The surface this nanobody covered on its target, a DUF5678 domain-containing protein, was formed mainly by two helical stretches, with hydrophobic side chains lying among glutamates and lysines. All the structures and binding effects described here were computed rather than measured, so they may be mistaken.

Target sequence: MEKETFISKIEEERLKAEKGSLTEKLSEIADFVKEKYGANIWFVEIMGKRHSYIAGHKEESFLPAEVIYLSERYAVVSNEWEKIKEKEAVVNLCKVTVSE

Starting nanobody: QVQLQESGGGLVQAGGSLRLSCAASGRTSSIVAMGWYRQAPGKEREFVATIILRNITNYADSVKGRFTISRDNAKNTVYLQMNSLKPEDTAVYYCAAALELSDSGGTEEGDYDYWGQGTQVTVSS

Predicted structure:
Amino acid sequence: MEKETFISKIEEERLKAEKGSLTEKLSEIADFVKEKYGANIWFVEIMGKRHSYIAGHKEESFLPAEVIYLSERYAVVSNEWEKIKEKEAVVNLCKVTVSE
Amino acid sequence: QVQLQESGGGLVQAGGSLRLSCAASGRTSSIVAMGWYRQAPGKEREFVATIILRNITNYADSVKGRFTISRDNAKNTVYLQMNSLKPEDTAVYYCAAALELSDSGGTEEGDYDYWGQGTQVTVSS
Repeated sequence: MEKETFISKIEEERLKAEKGSLTEKLSEIADFVKEKYGANIWFVEIMGKRHSYIAGHKEESFLPAEVIYLSERYAVVSNEWEKIKEKEAVVNLCKVTVSE
Repeated sequence: QVQLQESGGGLVQAGGSLRLSCAASGRTSSIVAMGWYRQAPGKEREFVATIILRNITNYADSVKGRFTISRDNAKNTVYLQMNSLKPEDTAVYYCAAALELSDSGGTEEGDYDYWGQGTQVTVSS
């Protein structure tokens, strides 16, 4: 294996592991919110004008959902924000989690 | 009610390593975050590290890359692995537990409802 090909493969595996770790942490937040407040939240990666689901409890619903941006790359979405009494604490935890 | 007991403190040479443990007992299922703070003589107590839920971690800038917080759910125990220790790390280290999420991401003393008695860490030059 050429040196450059080997380094590129290591970098690809590192990026894949980092993404997997992030989705596990975001799923834990979504599980906590569902258990404590009975509310569904889910996370998307922002890719231009498209939002791509990455973690959480997304329900199939035609009801409007509110998007809260966490960073340039990630957002959290829900149509049940009113159920989440400590919304600001939850959103701040999400922001910390994606900034790693 | 939650009780916290730190252990693992001691004297260590600069560059060395030490692992602190914090065992939680009582009503531990209500705990959403556990963290470590430290207080050096003549200084205010300062944030070191916190672990939120199972694996969401946050660190003070001064310890990033050297300290690692982890959790053993089977034992209700949180660990602080301290590597590359410096004399500036000398302090009493306190374990703390929170029952609710906070706006600060676990970095403020007011976020924590229960505190341990502390364990001394001394790093000689």

Numbering runs sequentially along each chain and does not follow an antibody scheme. In the starting model, V32 in the binder's CDR1 rested against target F32. In CDR2, I52 touched target L93, L53 lay across target E28, I29 and F32, R54 engaged target E28, and I56 met target K25 and I29. CDR3 placed L101 against target F32 and L93, with the acidic E100 and D103 near target E86 and E88, respectively. Each candidate carried one mutation in the binder and was compared with the reference, meaning the best design up to that point.

The first candidate, D103P in CDR3, was predicted to bind more tightly than the start. The aspartate had hydrogen-bonded to the backbone of target A89, but it also held a negative charge near target E88. Proline nestled against both residues and kept the backbone hydrogen bond to target N92. Elsewhere, binder N55 reached target K25 and binder I56 reached target L93, while binder R54 lost its salt bridge to target E28. Trading charge repulsion for packing may have helped, at least in this version of the loop. D103P was carried forward.

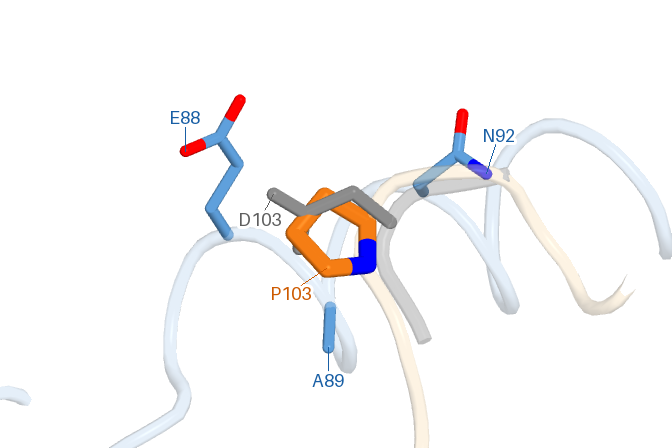
D103P with target E88, A89 and N92, showing the old side chain in gray, the new one in orange and the target residues in blue. These views use one predicted model apiece and draw its polar contacts as dashes; a bond that most other predictions lack is treated as absent in the text.

With N55S in CDR2, predicted affinity rose. Asparagine had leaned on target K25, whereas serine hydrogen-bonded to target E28 through both its backbone and its side chain. A small hydroxyl can donate a hydrogen bond to a carboxylate lying close to the main chain, which plausibly suited this spot. This candidate became the reference.

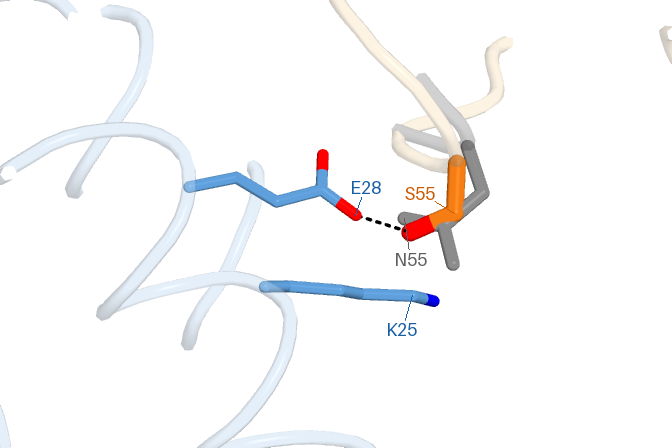
N55S shown beside target K25 and E28.

A98M, in CDR3, ranked about level with the reference. Neither alanine nor the longer methionine made lasting contact with the target, so the added hydrophobic surface apparently had no partner across the interface. Alanine stayed.

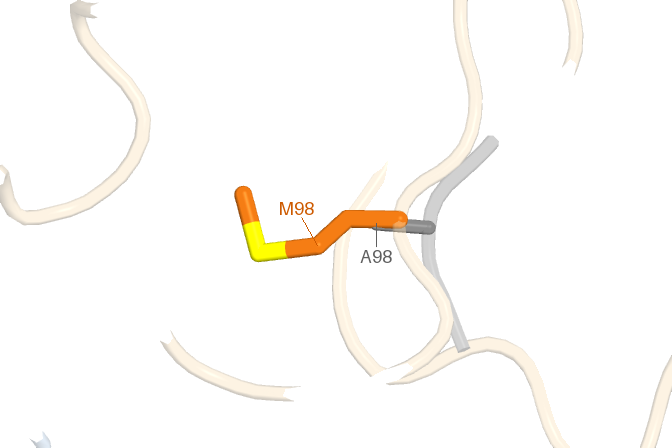
A98M, with no target residue near enough to be drawn.

The S55E candidate was a poorer predicted binder. Glutamate gave up serine's hydrogen bonds to target E28 and, although it lay against target K25, brought its negative charge close to target E24 and E28. A long acidic side chain reaching toward those glutamates was a likely source of the penalty, and serine was retained.

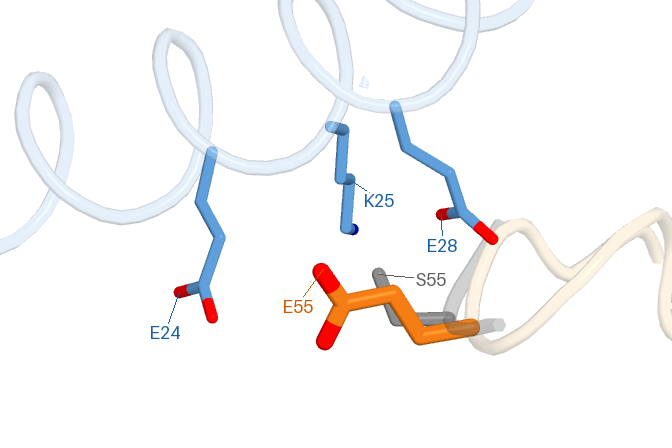
S55E among target E24, K25 and E28.

Predicted affinity fell sharply with L101Y in CDR3. Leucine had sat against target F32 and L93, while tyrosine contacted N92 and L93, and binder I56 also lost touch with target L93. The bulky, rigid ring probably fitted this hydrophobic area badly and disturbed the packing nearby. The reference kept its leucine.

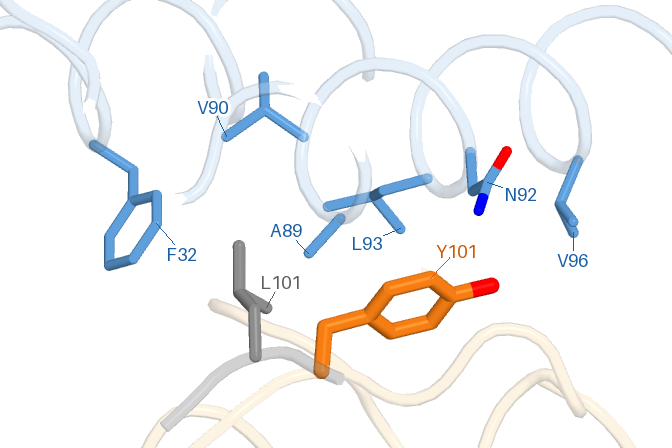
L101Y surrounded by target F32, A89, V90, N92, L93 and V96.

R54K in CDR2 left predicted affinity essentially unchanged. Lysine, like arginine, rested against target E28 and made a backbone hydrogen bond to it. The swap preserved the positive charge, and a main-chain bond does not require a particular side chain, which fitted the neutral result. Arginine remained in place.

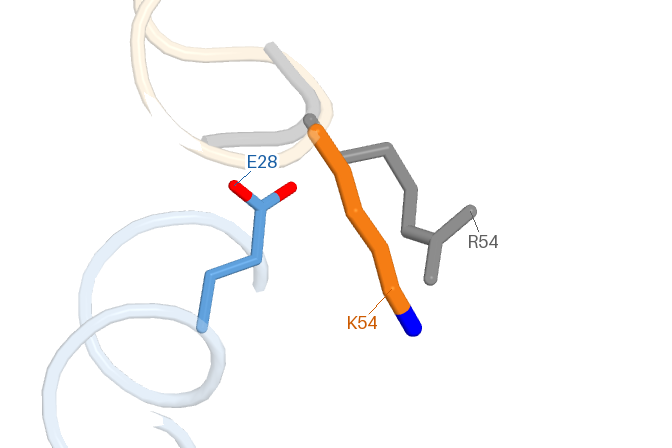
R54K next to target E28.

G105L in CDR3 gave a better predicted binder. Glycine had made no persistent contact, but leucine spread over target N92, L93 and V96. Binder L101 shifted as well, leaving target F32 and picking up A89 and V90. The gain probably came from putting a side chain on a partly uncovered piece of helix, though the rearrangement may have contributed. It also suggested that losing the F32 contact was not enough to explain the tyrosine result. G105L joined D103P and N55S in the reference.

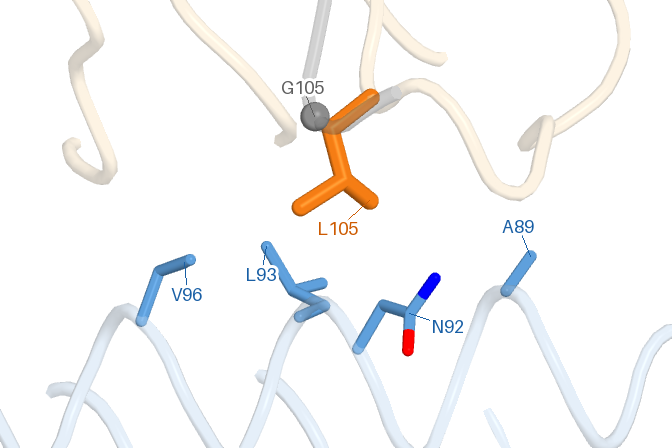
G105L with target A89, N92, L93 and V96.

The candidate carrying N58L in CDR2 ranked higher than that reference. Asparagine had no stable partner on the target, and leucine reached target V96. Two aliphatic side chains shielding each other from water offered a simple explanation, since a polar amide is a poorer match for valine. The mutation was kept.

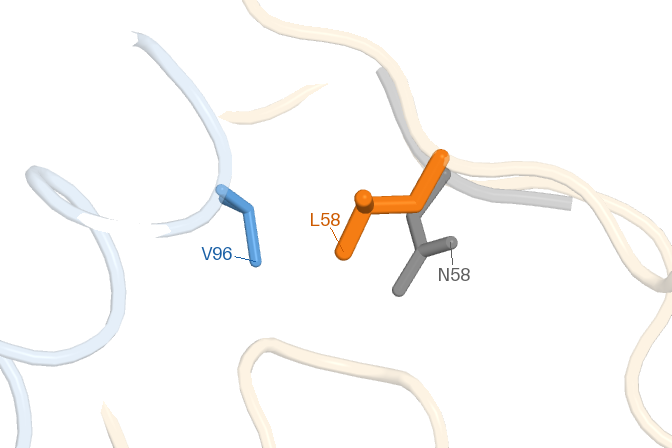
N58L alongside target V96.

S55D made no appreciable difference to predicted affinity. Aspartate lost serine's hydrogen bonds to target E28, placed a like charge near it and settled against target K25. Those contacts looked unfavorable and did not account for the tie. Unlike glutamate, the shorter aspartate did not approach target E24, which might explain their different outcomes, although they were tested on different references. Serine stayed, but its hydrogen bonds appeared dispensable here.

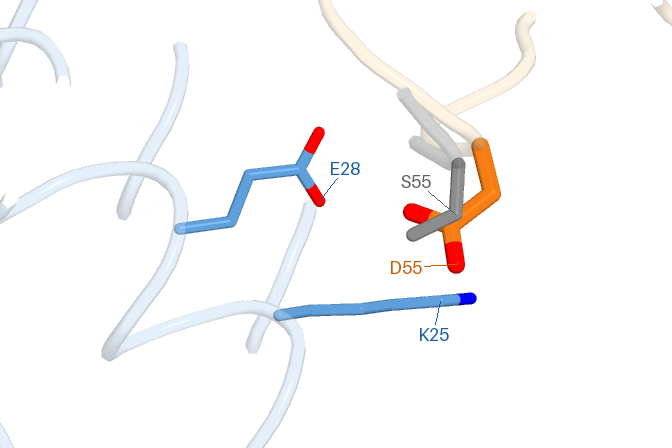
S55D near target K25 and E28.

R54K was tried again, now with leucines at binder positions 58 and 105, and it ranked about the same as the reference. Both basic residues kept the packing and the backbone hydrogen bond to target E28. The changes elsewhere had evidently created no preference between them, and arginine was retained.

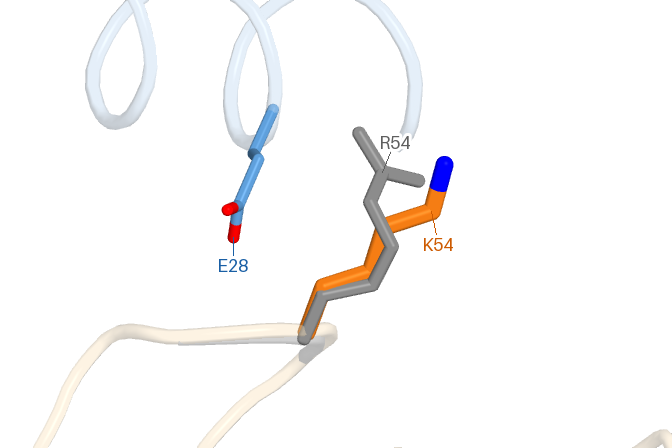
R54K in the updated binder, with target E28.

The L58W candidate was predicted to bind more weakly. Tryptophan touched target V96 just as leucine had, so the contacts alone did not explain the drop. The much larger indole gained no new partner and may have been harder to accommodate beside the helix. Leucine was left in place.

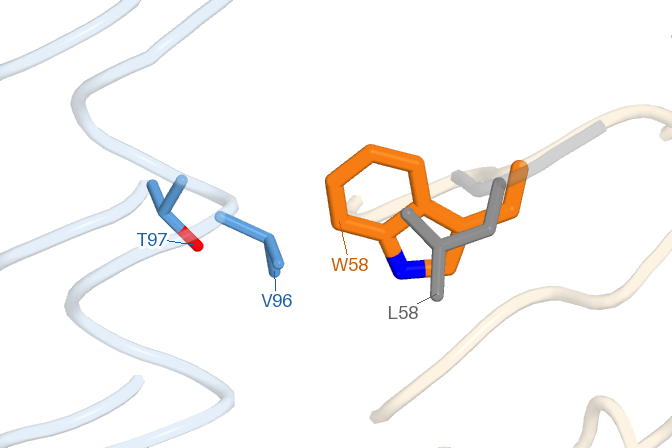
L58W beside target V96 and T97.

With L101V, predicted affinity held steady. Leucine had been contacting target A89, V90 and L93, whereas valine met target F32 instead. Taken with the tyrosine result, this suggested that a modest aliphatic side chain could find a useful partner on either helix, and that excess bulk was the greater risk. The mutation was not adopted.

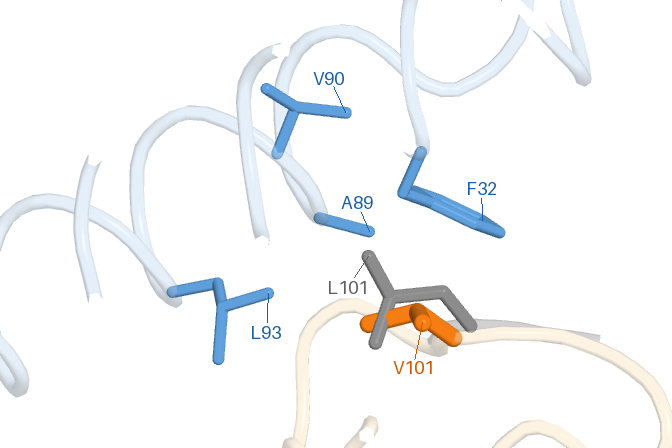
L101V with target F32, A89, V90 and L93.

L105T was neither a better nor a poorer predicted binder. Threonine still covered target N92 and V96 but no longer reached L93. Binder L101 also lost its contacts with target A89 and V90, and binder P103 lost target A89. Since these losses carried no clear cost, the useful feature at position 105 may have been the coverage of N92 and V96, which leucine and threonine shared and glycine lacked. The reference kept leucine.

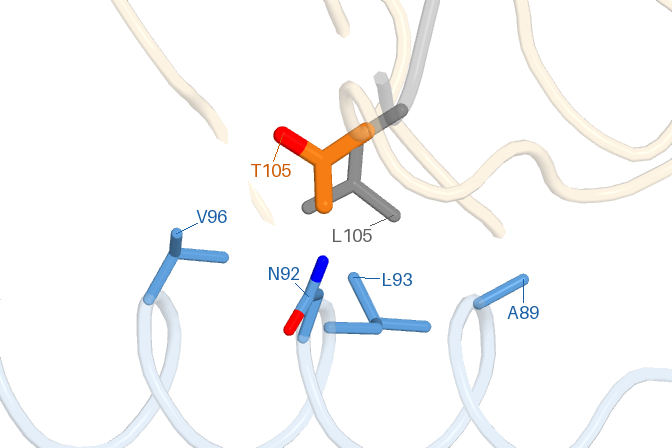
L105T shown with target A89, N92, L93 and V96.

P103D, which restored the starting residue, ranked on a par with the reference. Aspartate again sat close to the negative charge of target E88, hydrogen-bonded to the backbone of A89 and kept the backbone bond to N92. This time it also packed against E88. Proline's earlier advantage therefore seemed to depend on context, perhaps because the mutations added since then supported the interface well enough to tolerate the aspartate. Proline stayed.

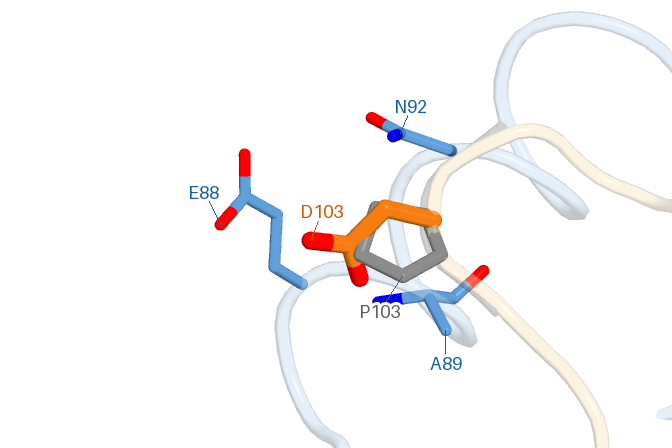
P103D beside target E88, A89 and N92.

Reversing a CDR3 charge with E100K left predicted affinity about where it was. In the reference, binder E100 formed a salt bridge with target K36, and the lysine that replaced it found no consistent contact. Salt bridges exposed to water often contribute little net energy, which could be why this one was expendable. Glutamate was retained.

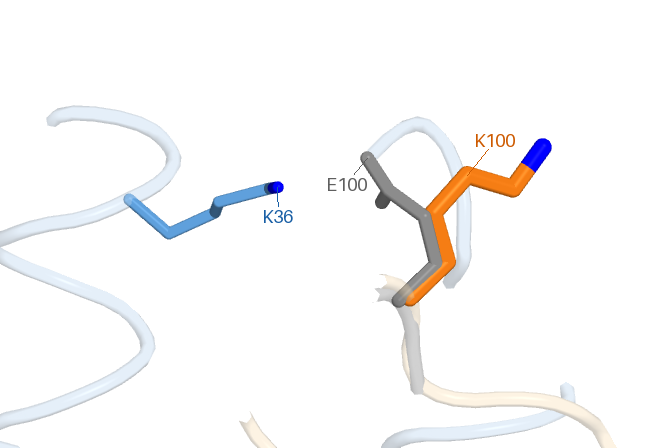
Binder mutation E100K with target K36.

The P103S candidate was predicted to bind about as tightly as the reference. Serine lost proline's contact with target A89 but still touched E88 and made the backbone hydrogen bond to N92. That bond was common to proline, aspartate and serine, consistent with a position where the main chain now mattered more than the side chain. The reference was unchanged.

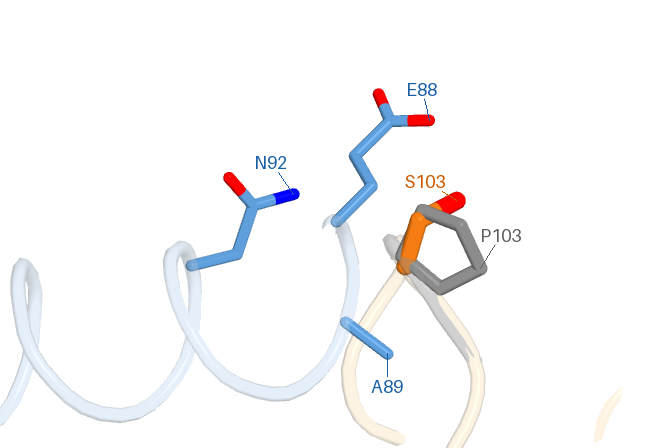
P103S near target E88, A89 and N92.

L53Q in CDR2 ranked lower. Leucine had spanned target E28, I29 and F32, and glutamine kept E28 and F32 but lost I29. A new backbone hydrogen bond between binder L99 and target K36 did not make up the difference. The polar amide was probably a poor substitute for leucine against the nonpolar isoleucine and phenylalanine, and the mutation was dropped.

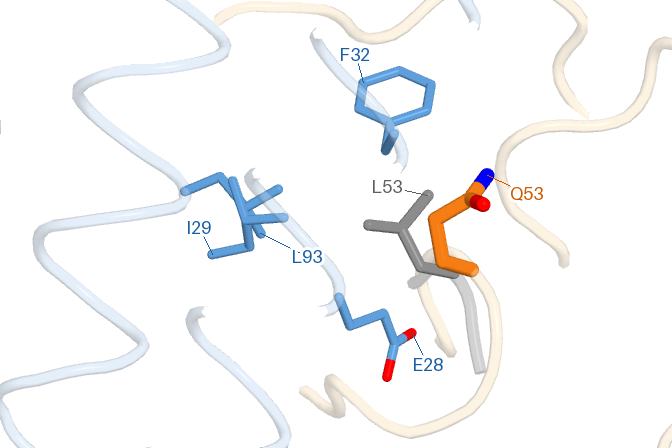
L53Q among target E28, I29, F32 and L93.

Predicted affinity fell with L58D. Leucine's contact with target V96 disappeared, and aspartate established nothing in its place. This agreed with the earlier asparagine comparison, since neither short polar residue engaged the valine. Leucine stayed at position 58.

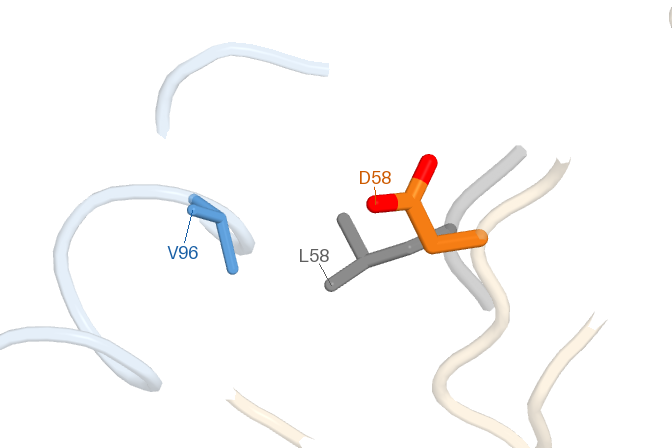
L58D next to target V96.

The best design overall combined D103P, N55S, G105L and N58L. It ranked far higher than the starting nanobody, and its interface was predicted with confidence.

Final sequence: QVQLQESGGGLVQAGGSLRLSCAASGRTSSIVAMGWYRQAPGKEREFVATIILRSITLYADSVKGRFTISRDNAKNTVYLQMNSLKPEDTAVYYCAAALELSPSLGTEEGDYDYWGQGTQVTVSS

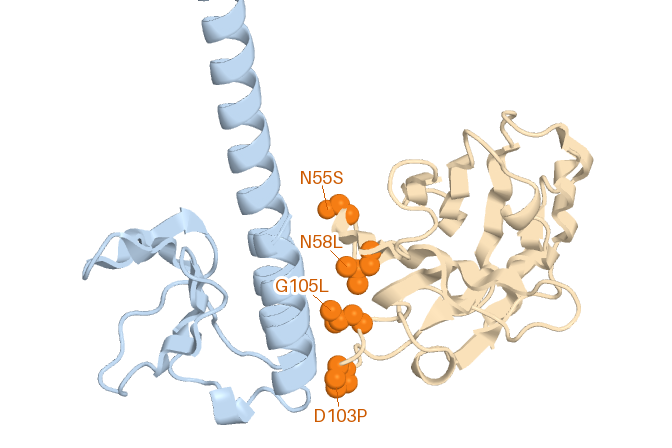
The whole final complex, with the target in pale blue, the binder in pale orange and the side chains that differ from the start as orange spheres.

Against this target, the predictions favored covering the hydrophobic parts of both helices with medium-sized, mostly aliphatic side chains. That meant leucine at binder position 53 against target I29 and F32, leucine at 58 against target V96, leucine or valine at 101, and leucine or threonine at 105 over target N92 and V96. Binder V32, I52 and I56 added to this packing but were never varied. The modelled polar contacts included hydrogen bonds from binder positions 54 and 55 to target E28 and from the backbone at 103 to target N92. Arginine and lysine served equally at 54, and serine was preferred to asparagine at 55, with aspartate tolerated. Proline at 103 helped early, although serine and aspartate matched it later. The mutations tried at binder positions 98 and 100 made little difference. The choices to avoid, according to the predictions, were a large aromatic ring at 58 and especially at 101, a polar replacement for leucine at 53 or 58, and a glutamate at 55 reaching toward target E24 and E28.